# How a Nanobody Met a KOW Domain

Let's begin with the protein to be bound: a KOW domain-containing protein from Gammaproteobacteria, possibly just one domain of it. The binder was a nanobody, a small antibody domain that reaches its target mostly through three loops, CDR1, CDR2 and CDR3. Every structure and outcome here came from computation, not from a laboratory measurement. Each mutant was compared with the baseline, meaning the best design so far, and residues are numbered straight along each chain as shown.

Target sequence: MEKEFYEGNRSKTMPFVINDTVEITFGPAEGKLAVVISIDPNELSMSYLVEQGDGSGDLVIEAKHLKLI

Starting nanobody: QVQLQESGGGLVQSGGSLRLSCAASRNFSFRYEAGWYRQAPGNQRELVASITGSGRTDYVDSVKGRFTISRDIAENTVYLQMNSLNPEDTAVYYCKGLDVRNGRLFFYWGKGTQVTVSS

## The starting design on its patch

The nanobody lay across a patch of strands and loops. In CDR3, Leu105 rested on the target's Thr21, Leu33 and Val35, and its backbone hydrogen-bonded to Thr21, as did the backbone of Gly103. Val100 met the target's Thr21 and Ile69, Leu98 covered its Leu33 and Gly53, and the Lys96 side chain hydrogen-bonded to the backbone of Gly53.

CDR1 supplied Tyr32, against the target's Leu33, and Glu33, which formed a salt bridge with the target's Lys32 but sat near its like-charged Asp54. In CDR2, Ser50 hydrogen-bonded to the target's Lys32, Thr52 lay on Gly31, and Arg56 paired with Glu30. From the framework, Tyr37 and Leu47 both touched the target's Asp54.

## CDR3 beside the target's Thr21

After L105F and F106P, the predicted affinity for the target was much lower, so the baseline stayed as it was. Leu105 had been a central contact, while Phe106 had no steady one. The mutant's pose was too uncertain to show what replaced them. Proline stiffens a chain, which may have disturbed the backbone next to Thr21, but the two edits were not separated.

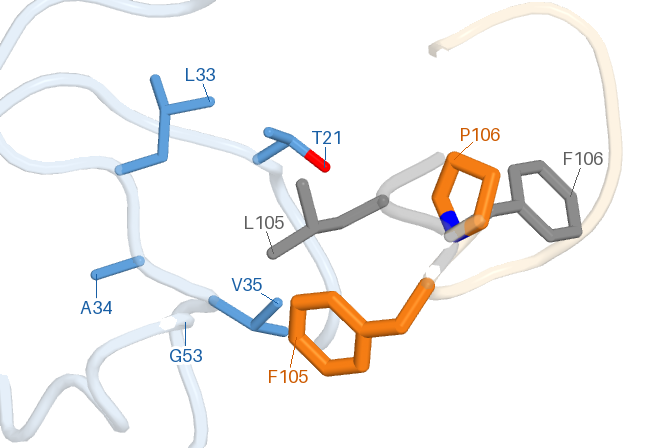
Close-up of L105F and F106P, old side chains gray, new ones orange and target residues blue (Thr21, Leu33, Ala34, Val35, Gly53), with the mutant laid onto the earlier design's pose. Only one of the repeated predictions is pictured each time, with dashes for its possible hydrogen bonds; the text counts only contacts that most of the models share.

## CDR1 facing the target's Lys32 and Leu33

With the binder taking on E33D and R101E, its engagement with the target was predicted to be enhanced, and this mutant became the baseline. Asp33 gave up the salt bridge with the target's Lys32 but kept its side-chain hydrogen bond to the backbone of Leu33, and now rested on Leu33 too. Nearby, Thr52 gained contact with Lys32 as Ser50 lost its hydrogen bond there. The shorter acid may have eased the crowding of like charges near Asp54. Residue 101 touched nothing steadily before or after, yet its share in the gain remained unknown.

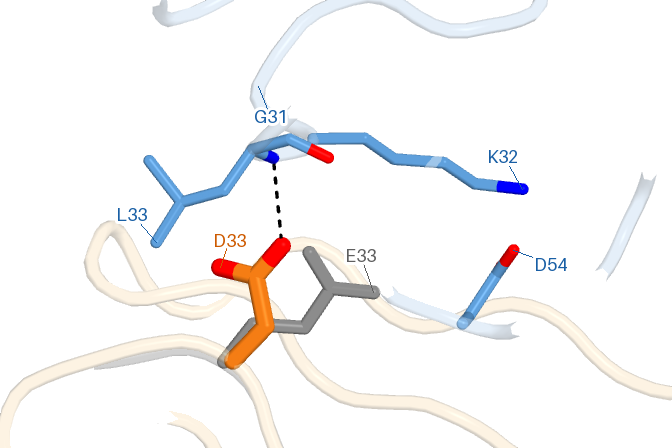
Close-up of E33D with the target's Gly31, Lys32, Leu33 and Asp54.

## CDR3 along the target's Gly53 loop

The predicted affinity conferred by L98V trailed that of the baseline by a wide margin, and the edit was dropped. Leu98 had covered the target's Leu33 and Gly53. The model gave no dependable placement for Val98. Valine is just as greasy but shorter, so it probably filled that space less well.

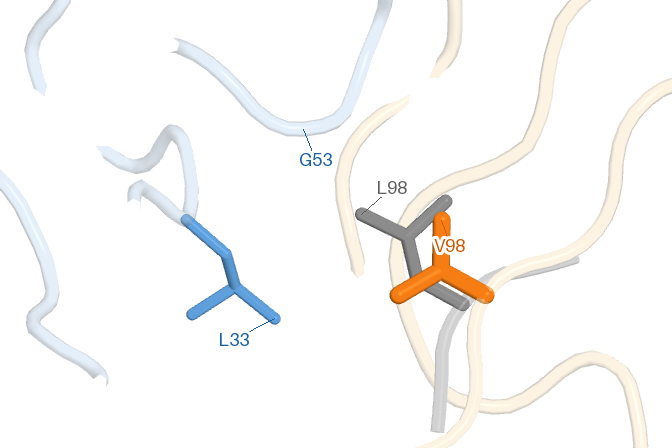
Close-up of L98V with the target's Leu33 and Gly53.

For K96P with R104S, the predicted change in binding was a large decrease, and the baseline held. Lys96 had used its side chain to hydrogen-bond to the backbone of the target's Gly53, whereas Arg104 only grazed Thr21. Proline has no polar side chain to offer in lysine's place, a likely part of the loss. Still, the edits came as a pair, and the new pose was unreliable.

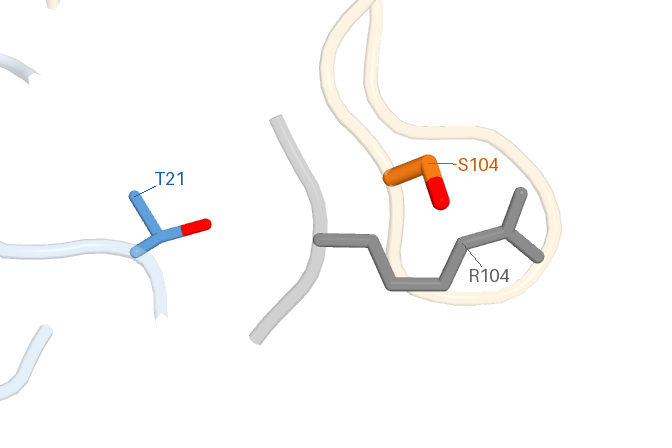
Close-up of R104S with the target's Thr21, the mutant laid onto the earlier design's pose.

The predicted effect of F107L on binding was neutral, and the baseline was kept. Phe107 had no steady contact with the target, and Leu107 only brushed Gly53. Trading one hydrophobic side chain for another probably mattered little where so little was being touched.

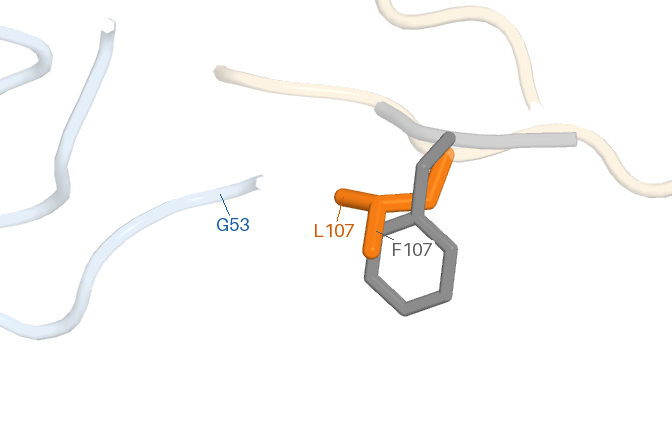
Close-up of F107L with the target's Gly53.

## CDR1 and CDR3 around the target's Leu33

After Y32R and L105V, the predicted affinity for the target was far lower, and neither edit was carried forward. Tyr32 had rested on the target's Leu33, and Leu105 on Thr21, Leu33 and Val35. No trustworthy pose emerged for the replacements. Swapping an aromatic ring for a charged chain beside a leucine may have hurt, as may trimming Leu105; this pair could not tell us which.

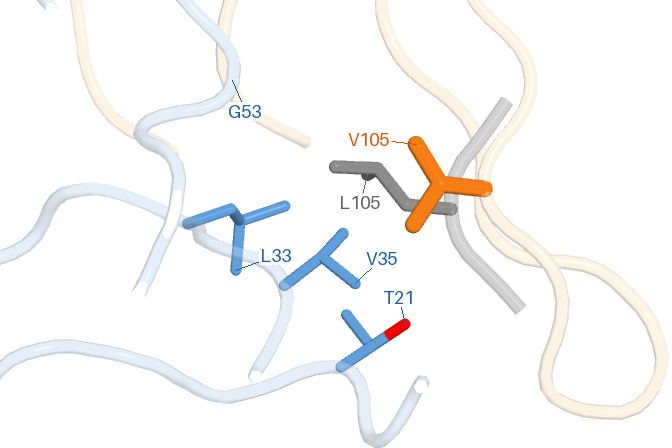
Close-up of L105V with the target's Thr21, Leu33, Val35 and Gly53, the mutant laid onto the earlier design's pose.

With the binder taking on Y32R and G103I, its engagement with the target was predicted to be severely impaired, so the baseline was unchanged. Here is a puzzle: Arg32 still lay on the target's Leu33, and the backbone of Ile103 still hydrogen-bonded to Thr21. The contacts did not explain the drop.

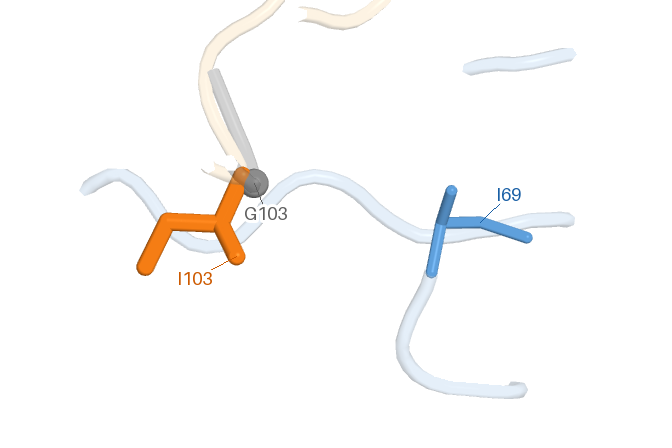
Close-up of G103I with the target's Ile69.

The predicted affinity conferred by L98M exceeded that of the baseline, and Met98 was carried forward. Leu98 had touched the target's Leu33 and Gly53; Met98 kept Gly53 and exchanged Leu33 for Asp54. Methionine is long, flexible and hydrophobic, which probably let it follow the loop more closely.

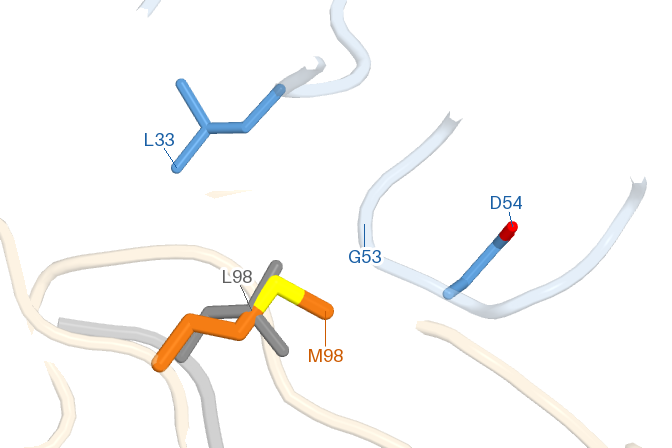
Close-up of L98M with the target's Leu33, Gly53 and Asp54.

## CDR2 and the far side of CDR3

For S50K with R104T, the predicted change in binding was a large decrease, and the baseline stood. In that baseline, Ser50 sat against the target's Asp54, and Arg104 merely skimmed Asn19 and Thr21. Lysine's opposite charge might have seemed welcome near Asp54, but it is also much bulkier than serine, which may have been the trouble. The pose was unclear, and the edits were not tested apart.

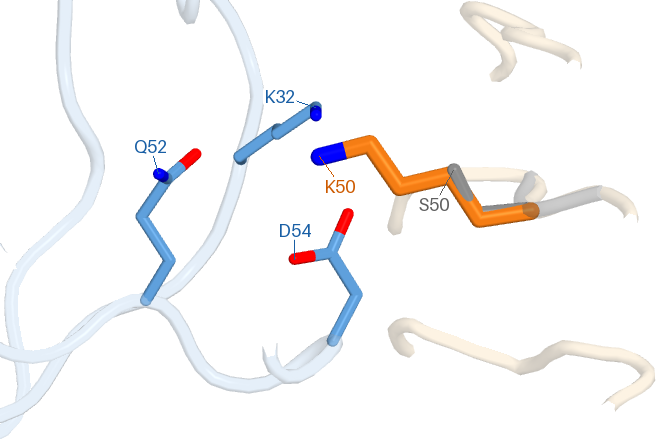
Close-up of S50K with the target's Lys32, Gln52 and Asp54, the mutant laid onto the earlier design's pose.

The predicted effect of G103I on binding was strongly detrimental, and Gly103 stayed. This time the edit stood alone, so the loss belonged to it. The backbone of Gly103 had hydrogen-bonded to the target's Thr21, but the mutant's own contacts could not be read with confidence. Isoleucine adds a bulky side chain where glycine has none, and there was probably little room for it.

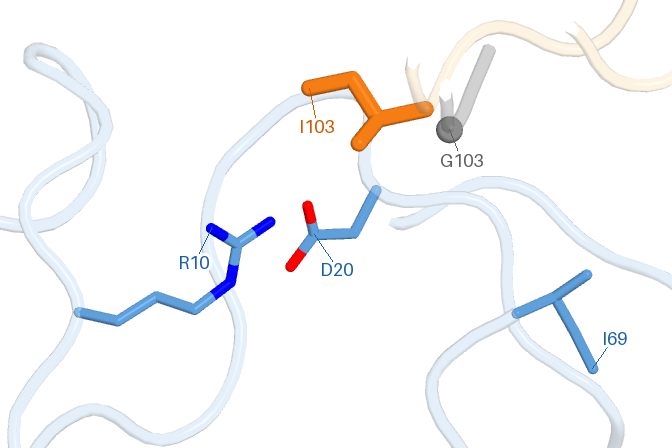
Close-up of G103I with the target's Arg10, Asp20 and Ile69, the mutant laid onto the earlier design's pose.

After R104N and L105Y, the predicted affinity for the target was much lower, leaving the baseline in place. Leu105 had been resting on the target's Thr21 and Val35, with its backbone hydrogen-bonded to Thr21, while Arg104 made only glancing contact. Tyrosine is larger and more polar than leucine, a plausible misfit, though the paired edit and uncertain pose left room for doubt.

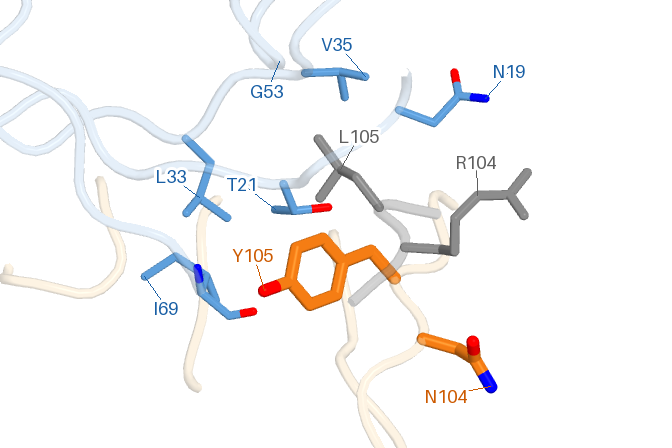
Close-up of L105Y and R104N with the target's Asn19, Thr21, Leu33, Val35, Gly53 and Ile69, the mutant laid onto the earlier design's pose.

With the binder taking on R56N and V100H, its engagement with the target was predicted to be badly impaired, and both edits were left behind. The Arg56 side chain had hydrogen-bonded to the backbone of the target's Pro28 and Glu30, and Val100 had rested on Thr21 and Ile69. Histidine is more polar than valine, a poor match for Ile69, but asparagine's shorter reach could equally have contributed.

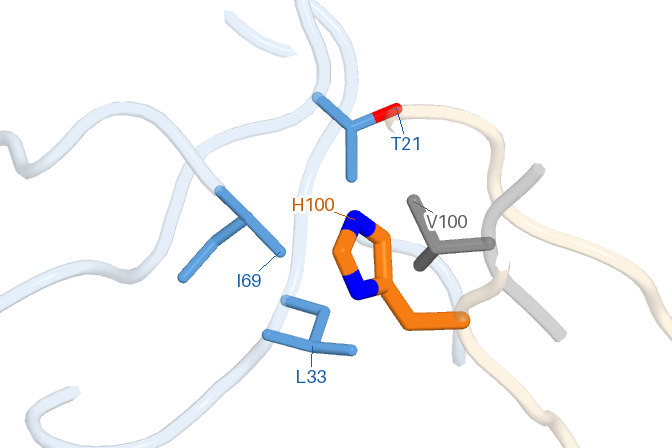
Close-up of V100H with the target's Thr21, Leu33 and Ile69.

## Leu105 and Met98, one at a time

The predicted affinity conferred by L105S trailed that of the baseline by a wide margin, and Leu105 remained. The target's Thr21 and Val35 had been its neighbors. Serine is small and polar, so it probably could not replace that hydrophobic contact. The model offered no firm pose for it.

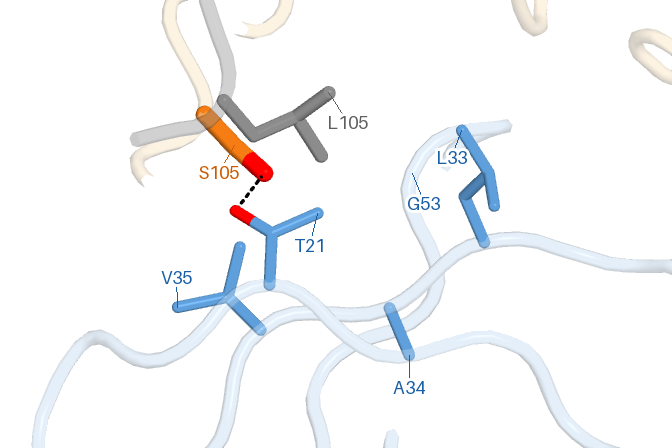
Close-up of L105S with the target's Thr21, Leu33, Ala34, Val35 and Gly53.

For L105V, now on its own, the predicted change in binding was again a large decrease, and the baseline did not move. Valine kept the hydrophobic character that serine lacked, so greasiness alone was not enough. Its smaller size probably left the space by Thr21 and Val35 underfilled, though the pose was unsettled.

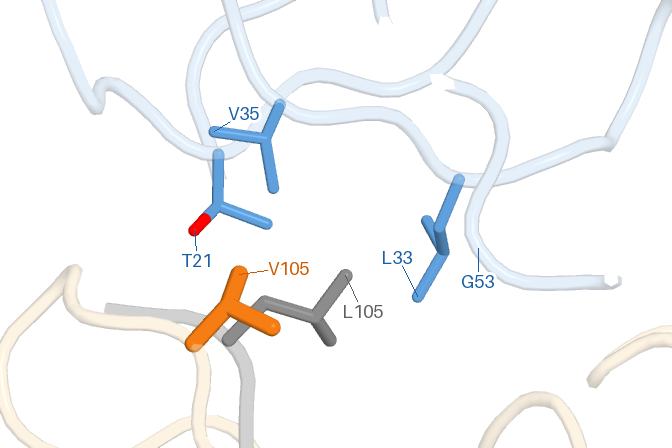
Close-up of L105V with the target's Thr21, Leu33, Val35 and Gly53.

The predicted effect of M98Y on binding was strongly detrimental, and Met98 was retained. Methionine had been lying against the target's Gly53 and Asp54. Tyrosine brought a bulky, rigid ring, which probably fitted less easily there than a flexible chain. Its actual placement stayed unresolved.

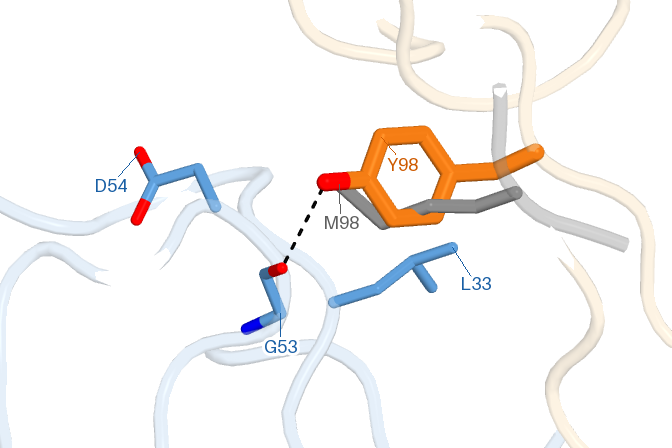
Close-up of M98Y with the target's Leu33, Gly53 and Asp54.

## CDR1 and CDR3 at the polar contacts

After D33K and F107E, the predicted affinity for the target was far lower, and the baseline was kept. The Asp33 side chain had hydrogen-bonded to the backbone of the target's Leu33, and Phe107 had come to rest on Gly53. Lysine reversed the charge close to the target's Lys32, a likely source of repulsion. With two edits and no clear pose, the blame could not be assigned.

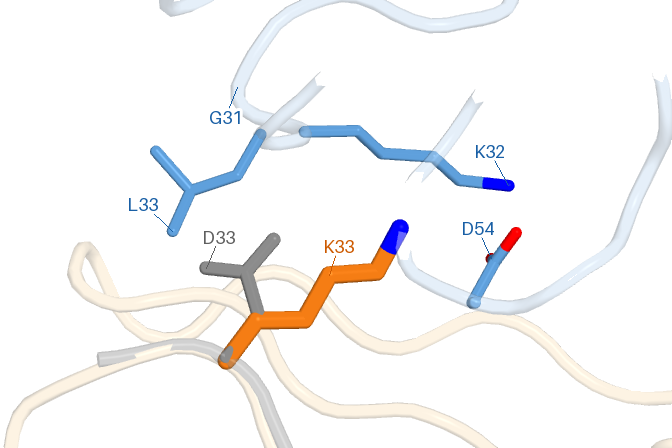
Close-up of D33K with the target's Gly31, Lys32, Leu33 and Asp54, the mutant laid onto the earlier design's pose.

With the binder taking on K96N, its engagement with the target was predicted to be impaired, a plain loss rather than a large one, and Lys96 stayed. Its hydrogen bond to the backbone of the target's Gly53 disappeared, and Asn96 made no steady contact. Asparagine is polar but shorter, so it probably fell short.

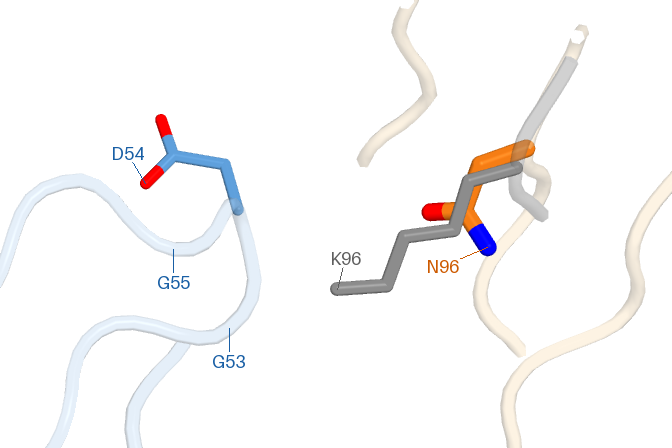
Close-up of K96N with the target's Gly53, Asp54 and Gly55.

## The complete interface

The best design overall combined E33D, R101E and L98M, and was predicted to bind far better than the starting nanobody.

Final nanobody: QVQLQESGGGLVQSGGSLRLSCAASRNFSFRYDAGWYRQAPGNQRELVASITGSGRTDYVDSVKGRFTISRDIAENTVYLQMNSLNPEDTAVYYCKGMDVENGRLFFYWGKGTQVTVSS

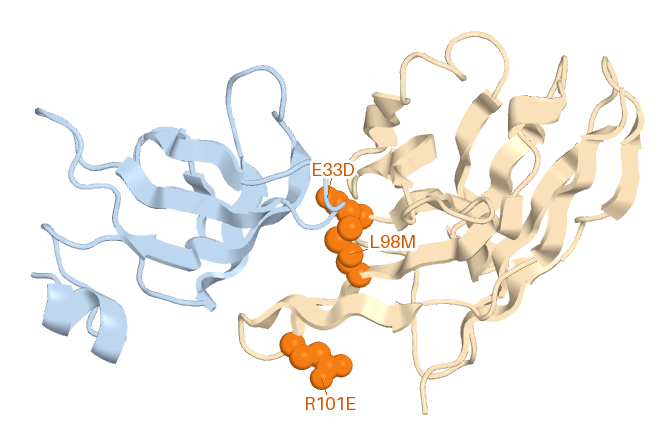
The whole final complex, target pale blue and binder pale orange, with the side chains that differ from the start as orange spheres.

## What this target wants from a binder

The predictions favored a CDR3 that fits closely. Leucine at 105 was the clearest need: serine and valine each failed alone, and phenylalanine and tyrosine failed in company. Position 98 favored a long, flexible hydrophobic chain, with methionine ahead of leucine and both valine and tyrosine far behind. Position 103 favored glycine over isoleucine, and 96 favored lysine, whose side chain reached the backbone of the target's Gly53.

Elsewhere the advice is softer, because edits came together. Aspartate at 33 looked favorable beside the target's Lys32 and Leu33, and lysine there looked risky. Tyr32, Ser50, Arg56 and Val100 were best left alone until tested singly. Position 107 tolerated leucine in the earlier baseline, while glutamate remained doubtful. The roles of 101, 104 and 106 were never isolated.

What the predictions warned against was shortening or stiffening the hydrophobic chain at 98, resizing Leu105, or adding bulk at Gly103.